The target is a transposase from Euryarchaeota. Its binding site is mostly helical, with exposed hydrophobic and aromatic side chains bordered by polar groups and a tyrosine-rich terminal loop.

Target sequence: MKTLPMKRDQSGQKVTVACADKEVSVYSHCAYCKHCEGVQIRKRVISTPQKEKISGISKGTSEDDDLLNSQMMFNTLIRDGDSIVCSDDENQGYTSMYSY

Starting design, a 93-residue minibinder: SNAHNSENRMILKLLLRLLKILIKRLLRAMGRGSPAELARVDRFIDRLIRRVDRNPDEARRVANELERFMRERGALSFPNGRIFMNQVRDVVN

Computed backbone of the complex, before any changes:
């Protein structure tokens, strides 16, 4: 388990982390990555909210608007967050949480 | 490979389902959410989903049409509109 510090551009709209020695967008990369375990805000870690909703979609216990709400919550966490908590200890890179 | 293409197609369809909801919310936030306008979003997105289902080679064209549709309606002036559109682009490239 590792912590990836977020880098922000001048506008604050582009947020990146170093993933497998490549700079990648948190919003379009980590947000959908199976290795994204949470967002660190100061000393707190908030678990990736969309992961739980994706599991519920597969089981029929969640609706599409619930998943959308959870991904928008993730976007808010990124705006205020310091780091991504990532389980990609072997640096394998992106793996979609929407696989299969 | 074909496994990656099938995964990306499933992700693209899911993103389109979420965008159907998001675009309608953004239209309502702009004061433009008449029943007729919301129905147009439903029909447009459902047509894109069917095109992706029928022919995976359509994915880039679908992304182009989606972006134009969102831009024409002001949805790309919202951060979440841009974020989700960028995710579509990442999946089709």
């Amino acid at each position: 388990m590792k912590t990836l510090p977020m880098k922000r551009d001048q506008s604050g709209q582009k947020v990146t982390v170093a993933c497998a020695d490549k700079e990648v967008s948190v919003y379009s990369h980590c947000a959908y990555c199976k290795h994204c375990e949470g967002v660190q805000i100061r000393k707190r870690v908030i678990s990736t909210p969309q992961k739980e909703k994706i599991s519920g979609i597969s089981k029929g216990t969640s609706e599409d608007d619930d998943l959308l709400n959870s991904q928008m919550m993730f976007n808010t966490l990124i705006r205020d967050g310091d780091s991504i908590v990532c389980s990609d200890d072997e640096n394998q890179g992106y793996t979609s949480m929407y696989s299969y | 490979s074909n496994a990656h293409n099938s995964e990306n197609r499933m992700i693209l369809k899911l993103l389109l389902r979420l965008l159907k909801i998001l675009i309608k919310r953004l239209l309502r936030a702009m004061g433009r959410g008449s029943p007729a306008e919301l129905a147009r979003v439903d029909r447009f997105i459902d047509r894109l989903i069917r095109r992706v289902d029928r022919n995976p080679d359509e994915a880039r064209r679908v992304a182009n049409e989606l972006e134009r549709f969102m831009r024409e309606r002001g949805a790309l002036s919202f951060p979440n509109g841009r974020i989700f559109m960028n995710q579509v682009r990442d999946v089709v490239n």

The binder meets this site with two helices. On helix 1, Leu14, Leu18, Ile21 and Leu22 gather around target Leu67 and Leu68, while Arg17 pairs with target Asp64. On helix 4, Asn80, Ile83 and Phe84 cover a patch that includes target Tyr27, Met72 and Asn75, and Gln87 and Asp90 add hydrogen bonds.

All complexes here are computed models, so every outcome is a prediction rather than a measurement. Each candidate mutates the incumbent, the best binder so far, and is compared with it.

## Candidate 1

M10S/I21M/N80W/D90Q ranks worse than the starting design. Binder Met21 only grazes a surface that isoleucine covered at target Asp64, Asp65 and Leu68, and Trp80 loses the hydrogen bond to target Asn75. Binder Gln90 trades target Ser28 for Ser25 and the Gln13 backbone. The binder also loses its Arg17 salt bridge, and a new one from Glu7 to target Lys22 apparently does not compensate.

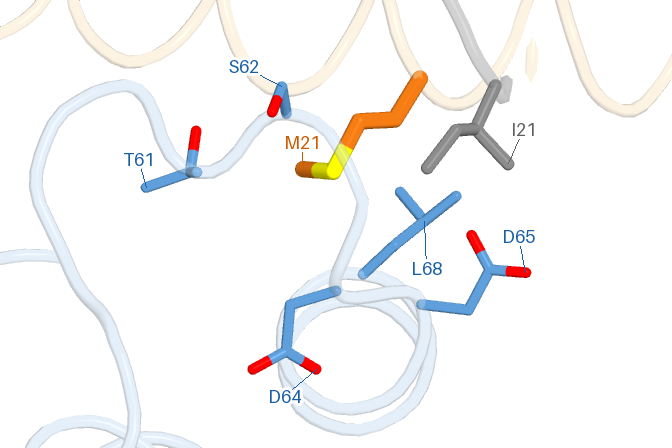
I21M is shown with the old side chain in gray, the new one in orange, and target residues including Asp64, Asp65 and Leu68 in blue. The close-ups each come from a single predicted structure, whose polar contacts are dashed; some don't hold up in repeat predictions, and the text doesn't count them.

## Candidate 2

R25D/F84N is expected to hurt badly. The variant cannot be placed reliably, so only the old contacts offer clues. Binder Arg25 lay against target Leu68 and hydrogen-bonded to Asn69, while binder Phe84 covered target Leu68, Gln71 and Met72. Short polar replacements probably uncover this patch, and aspartate may be repelled by the target's nearby acids.

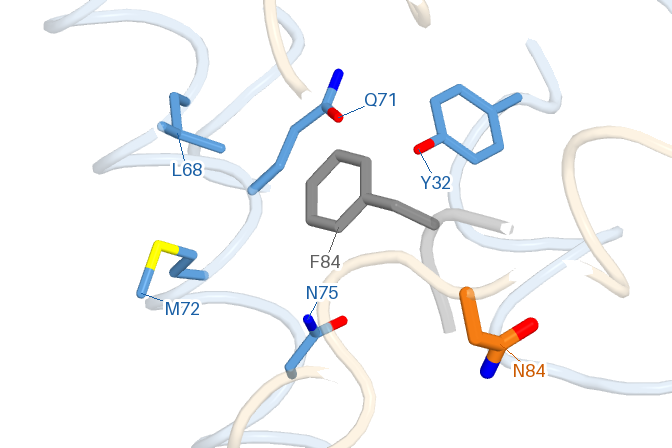
F84N, laid onto the earlier design's pose, appears with target Leu68, Gln71 and Met72.

## Candidate 3

L14M/L18W/N80V/D90M comes out far behind in the prediction, with no dependable binding geometry. The binder's two leucines shared target Leu67, where tryptophan may be too bulky. On helix 4, valine and methionine cannot reproduce the side-chain hydrogen bonds to target Asn75 and Ser28.

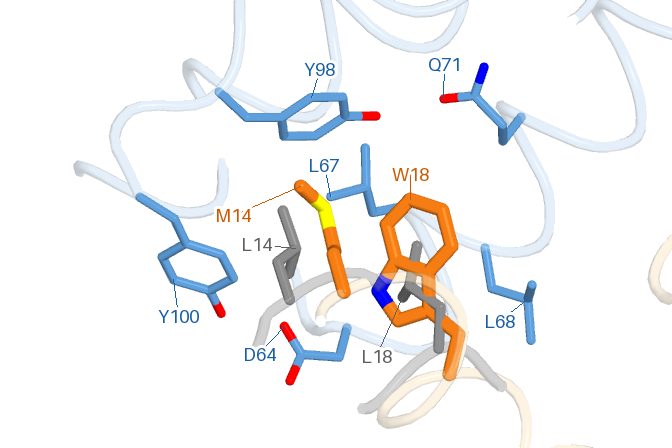
L18W and L14M are shown with target Asp64, Leu67, Leu68 and Tyr98.

## Candidate 4

With M10A/I11L, the modelled interface improves greatly, and this becomes the incumbent. Binder Ile11 had no stable partner, whereas Leu11 rests against target Tyr32. Position 10 only brushes target Tyr98 before and after. Leucine branches farther from the backbone and may reach the aromatic ring more easily. Both new residues also favor helices, so either could contribute.

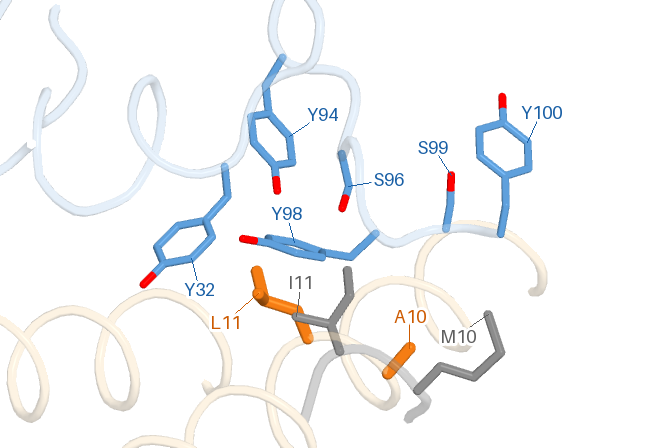
I11L and M10A are shown with target Tyr32, Tyr94 and Tyr98.

## Candidate 5

L22V/R25Y ranks far worse, and its placement is uncertain. In the incumbent, both binder residues touch target Leu68, and Arg25 also forms a salt bridge with target Asp65 and a hydrogen bond with Asn69. Valine has less reach and tyrosine lacks the charge, which plausibly loosens this end of helix 1.

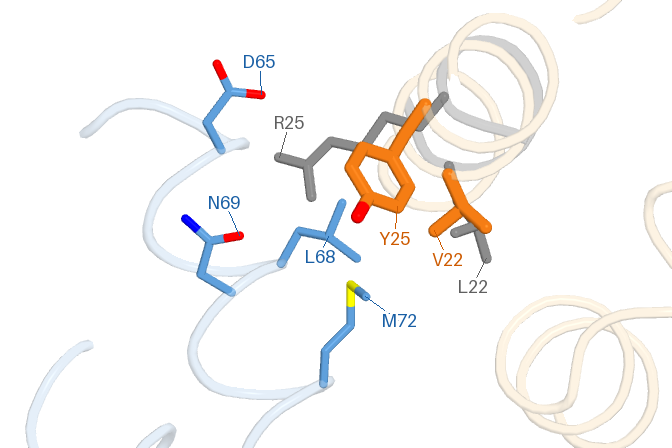
R25Y and L22V appear beside target Asp65, Leu68, Asn69 and Met72.

## Candidate 6

L15Y/N80H is expected to hurt. Binder Tyr15 meets target Tyr32, as leucine already did. His80 stays against target Met72 but gives up the hydrogen bond to Asn75, and binder Phe84 loses target Gln71. The histidine ring may place its polar atoms less suitably than an amide does.

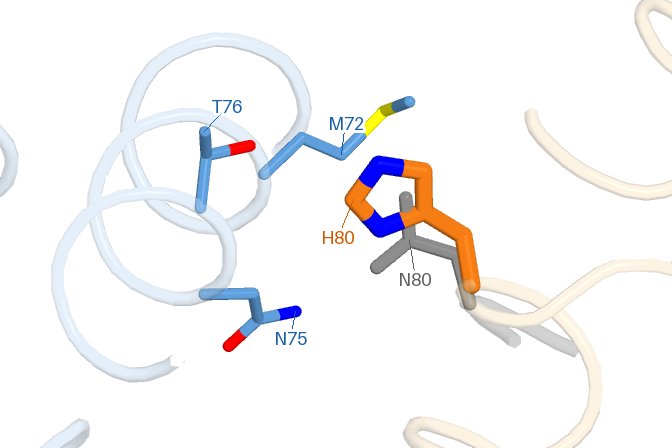
N80H is shown with target Met72, Asn75 and Thr76.

## Candidate 7

The prediction puts L15P/I21Y/R82K/F84I far behind, without settling on a pose. Proline probably disrupts helix 1 where binder Leu15 met target Tyr32. The mutations at 21 and 84 also reshape two contacts with target Leu68, while binder Arg82 had only a glancing contact with target Gln13 to lose.

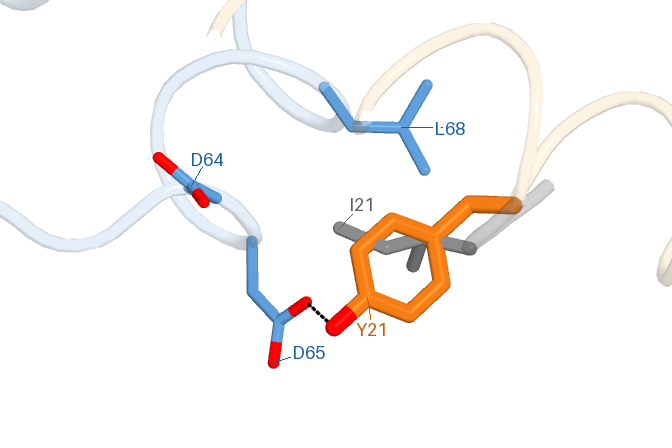
I21Y is shown with target Asp64, Asp65 and Leu68.

## Candidate 8

S6P/L15F/L18V/L22Y ranks better, and all four mutations carry forward. Binder Phe15 adds target Ser28 to its Tyr32 contact, and binder Tyr22 extends across target Leu68 to Met72. The smaller Val18 retains only target Leu67, and Pro6 has no consistent partner. Wider coverage by the two rings may outweigh the loss at 18, though their effects are not separated.

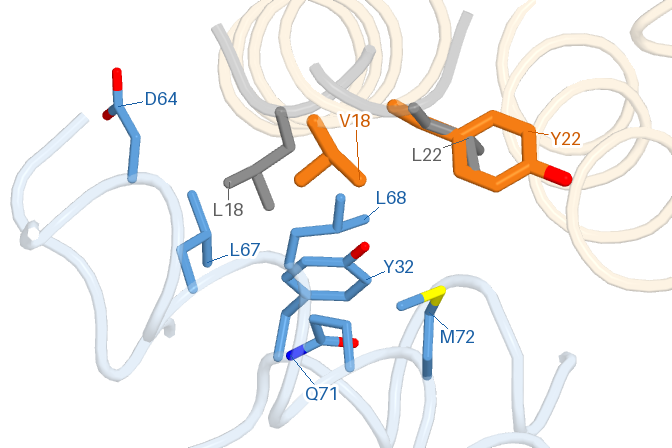
L18V and L22Y appear with target Asp64, Leu67, Leu68 and Met72.

## Candidate 9

V18L/Y22L/P79E/N80Q comes out about level, so the incumbent stays. Binder Leu18 regains target Asp64 and Leu68, and Leu22 touches the same residues as tyrosine did. On helix 4, Glu79 gains a salt bridge with target Arg79, while Gln80 keeps the hydrogen bond to target Asn75 and adds one to the Met72 backbone. These additions bring no net predicted gain.

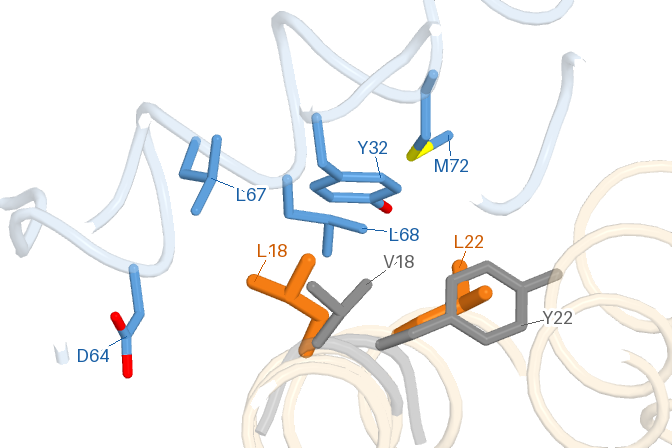
V18L and Y22L are shown with target Asp64, Leu67, Leu68 and Met72.

## Candidate 10

V18L/Y22L alone ranks worse. Binder Leu18 picks up target Leu68, but Leu22 no longer reaches target Met72. This variant differs from candidate 9 only by lacking P79E/N80Q, so that pair appears to offset the cost of the two leucines, perhaps through its polar contacts.

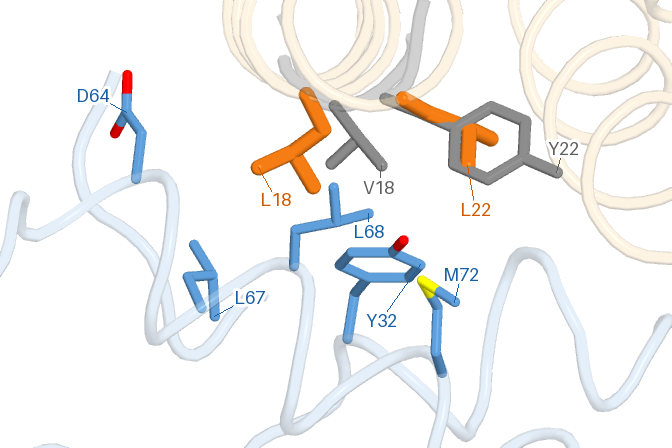
V18L and Y22L appear among target Tyr32, Leu67, Leu68 and Met72.

## Candidate 11

E7A/F15V/F84M/Q87R is expected to hurt severely, and no reliable complex emerges. The incumbent's Gln87 nestles among target Tyr27, Ser28 and Tyr32, hydrogen-bonding to the Tyr27 backbone and to Tyr32. A longer, charged arginine may not fit there. The binder also gives up two interface rings and the Glu7 side chain that met target Tyr94.

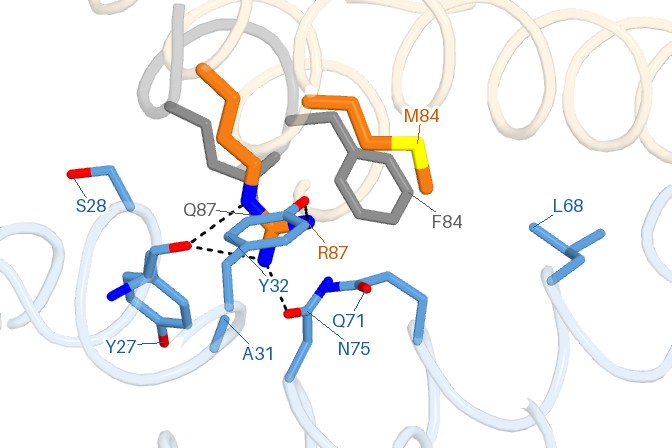
Q87R and F84M are shown with target Tyr27, Ser28, Tyr32 and Leu68.

## Candidate 12

E7D/I21W/R82M/Q87H falls far behind in the prediction, with its pose unresolved. Histidine at binder position 87 may miss glutamine's hydrogen bonds to target Tyr27 and Tyr32, and tryptophan at 21 could crowd target Asp64 and Leu68. The other two mutations cannot be excluded as causes.

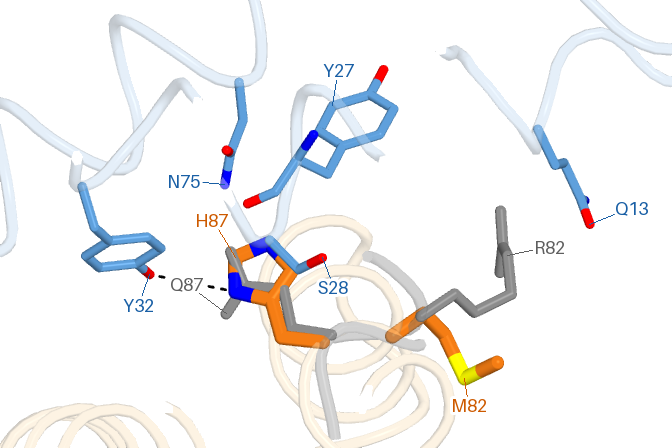
Q87H and R82M appear with target Gln13, Tyr27, Ser28 and Tyr32.

## Candidate 13

With A10Y/N80E, the modelled interface deteriorates sharply. Binder Tyr10 lies against target Tyr98 and Tyr100, where alanine hardly reached, and Glu80 keeps the old contacts while adding a salt bridge to target Arg79. These local gains do not explain the result. Elsewhere, binder Leu11 loses target His29 and Tyr94, and Phe15 loses target Ser28, hinting that the larger ring may nudge helix 1.

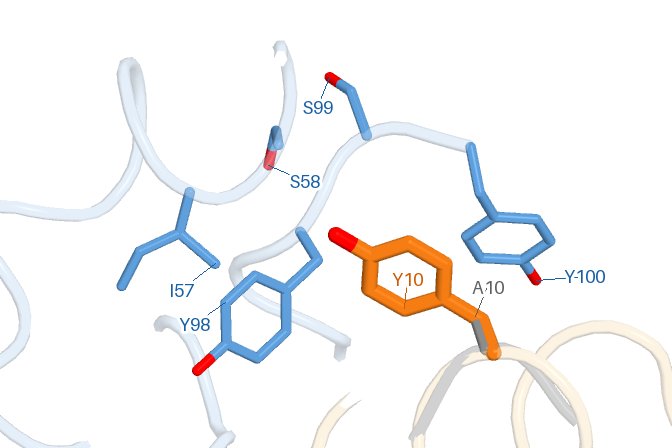
A10Y is shown near target Ile57, Tyr98 and Tyr100, with the old binder laid onto the new pose.

## Candidate 14

I83L/Q87Y ranks far worse, and the binder adopts a different pose. Its Ile83 sat against target Tyr27 and Asn75, but Leu83 finds no lasting contact. Binder Tyr87 leaves glutamine's niche for target Ile46 and the Ser47 backbone. The original pair therefore seems to help hold helix 4 in position.

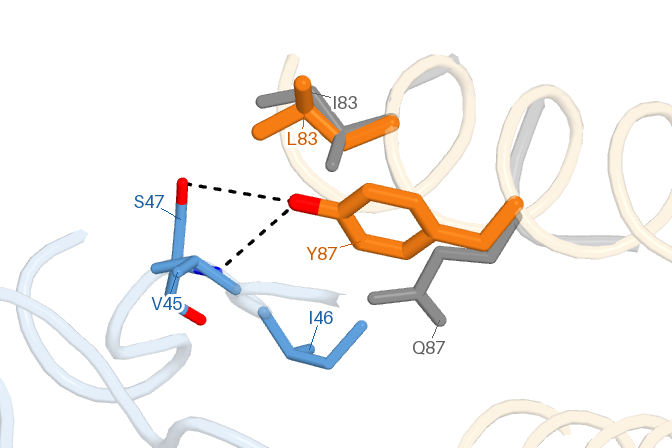
Q87Y and I83L are shown with target Val45, Ile46 and Ser47, with the old binder laid onto the new pose.

## Candidate 15

I21H/Y22W comes out behind in the prediction. Binder His21 gains a hydrogen bond to target Asp64 but leaves Leu68, and Trp22 reaches no partner beyond those of tyrosine. Binder Gln87 also loses its bond to target Tyr32. The new polar contact may be a poor exchange for hydrophobic coverage.

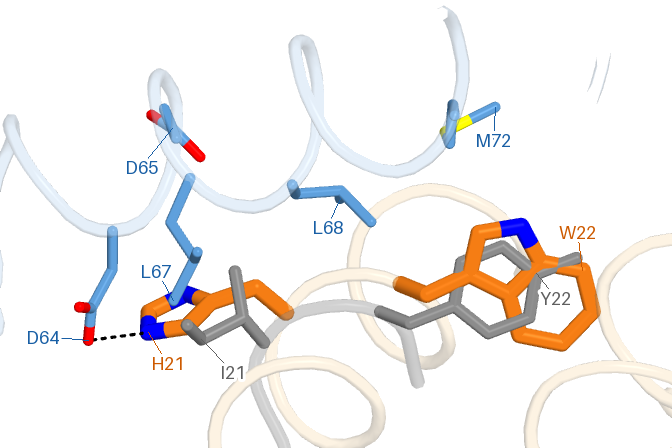
I21H and Y22W appear beside target Asp64, Leu68 and Met72.

## Candidate 16

The modelled interface deteriorates with I21T/Y22L. Binder Thr21 still touches target Asp64 and Leu68 and adds Asp65, but offers less nonpolar surface. Leu22 lacks tyrosine's contact with target Met72, as in candidate 10. Either change could account for the decline.

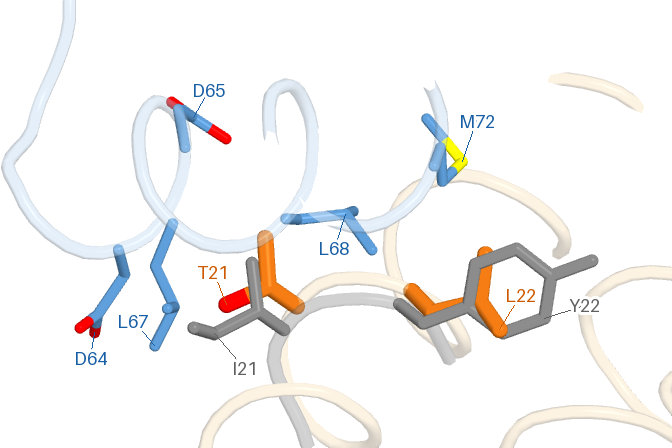
I21T and Y22L are shown with target Asp64, Asp65, Leu68 and Met72.

## Candidate 17

F15I/V18L is expected to help and becomes the incumbent. Binder Leu18 spans target Asp64, Leu67 and Leu68, where valine met only Leu67. Binder Ile15 keeps target Tyr32 while releasing Ser28. Fuller packing at 18 is a plausible cause. Leucine also appeared there in candidates 9 and 10 without a gain, but here it is accompanied by Ile15 and Tyr22.

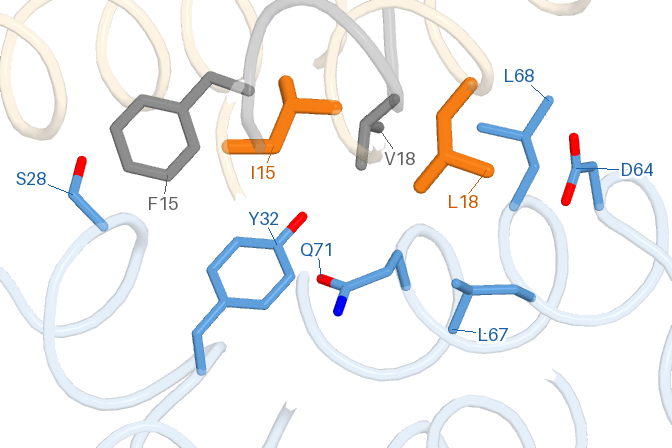
V18L and F15I appear with target Tyr32, Asp64, Leu67 and Leu68.

## Candidate 18

I21L/N80V/N86D/D90A ranks far worse. Binder Leu21 keeps target Asp64 but loses Asp65 and Leu68, suggesting that shape matters even between isomers. Binder Val80 and Ala90 forfeit the hydrogen bonds to target Asn75 and Ser28, and position 86 loses its faint contact. The binder's Tyr22 and Phe84 also come away from target Met72, thinning the contacts of both helices.

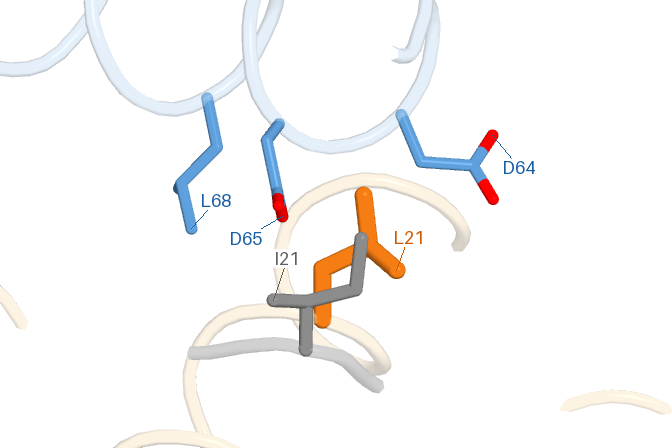
I21L is shown with target Asp64, Asp65 and Leu68.

## Candidate 19

P6V/L14I/I83M/D90N lands far behind in the prediction, in a shifted pose. Binder Val6 loses proline's contact with target Tyr100, and Ile14 exchanges target Ile54 and Leu67 for Tyr32 and Tyr100. Binder Met83 keeps the same partners, while Asn90 bonds to target Ser25 instead of Ser28. The shift may explain why binder Arg17 loses its salt bridge and Asn80 its hydrogen bond.

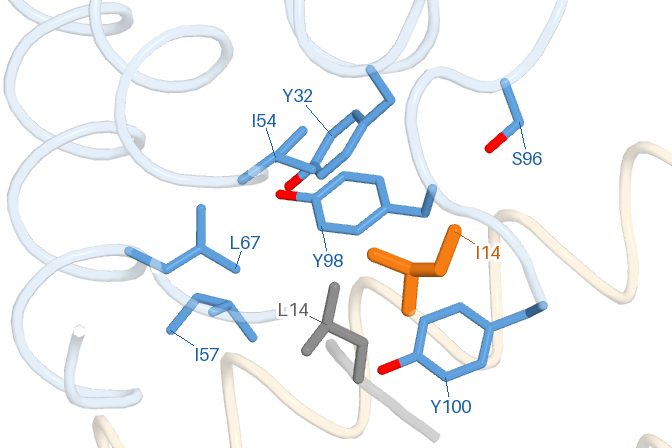
L14I appears among target Tyr32, Ile54, Leu67, Tyr98 and Tyr100.

## The resulting design

Candidate 17 is the best overall and ranks far better than the start, from which it differs by S6P/M10A/I11L/L15I/L22Y.

Final sequence: SNAHNPENRALLKLILRLLKIYIKRLLRAMGRGSPAELARVDRFIDRLIRRVDRNPDEARRVANELERFMRERGALSFPNGRIFMNQVRDVVN

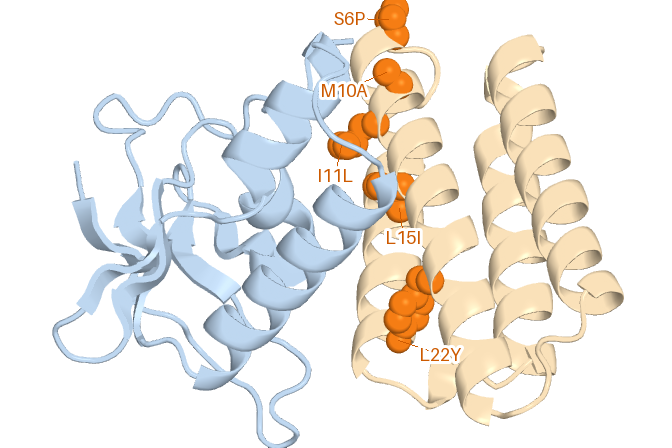
The whole final complex shows the target in pale blue and the binder in pale orange, with side chains that differ from the start as orange spheres.

On binder helix 1, the predictions favor a strip of mostly medium-sized hydrophobic residues. Leu11 and Ile15 meet target Tyr32, Leu14 reaches target Ile54, Leu67 and Tyr98, and Leu18 and Ile21 cover the area around target Leu68. Binder Tyr22 extends this strip to target Met72, while compact Pro6 and Ala10 sit by the target's terminal tyrosines. Long, basic Arg17 and Arg25 suit the polar rim formed by target Asp64, Asp65 and Asn69.

On helix 4, they favor hydrophobic Ile83 against target Tyr27 and aromatic Phe84 against target Leu68 and Met72. Hydrogen-bonding residues flank them: Asn80 for target Asn75, Gln87 for the target's Tyr27 backbone and Tyr32, and Asp90 for target Ser28. Glutamine at binder position 80 also looks acceptable alongside Glu79.

The predictions disfavor proline in the middle of helix 1, bulky rings at 10, 18 or 21, and the removal of helix 4's hydrogen bonds. Every candidate that replaces binder Leu14, Ile21, Arg25, Ile83, Phe84, Gln87 or Asp90 ranks lower, although none of these mutations is tested alone. Extra contacts or salt bridges do not reliably help, and the modelled interface fares best with side chains that keep both helices seated together.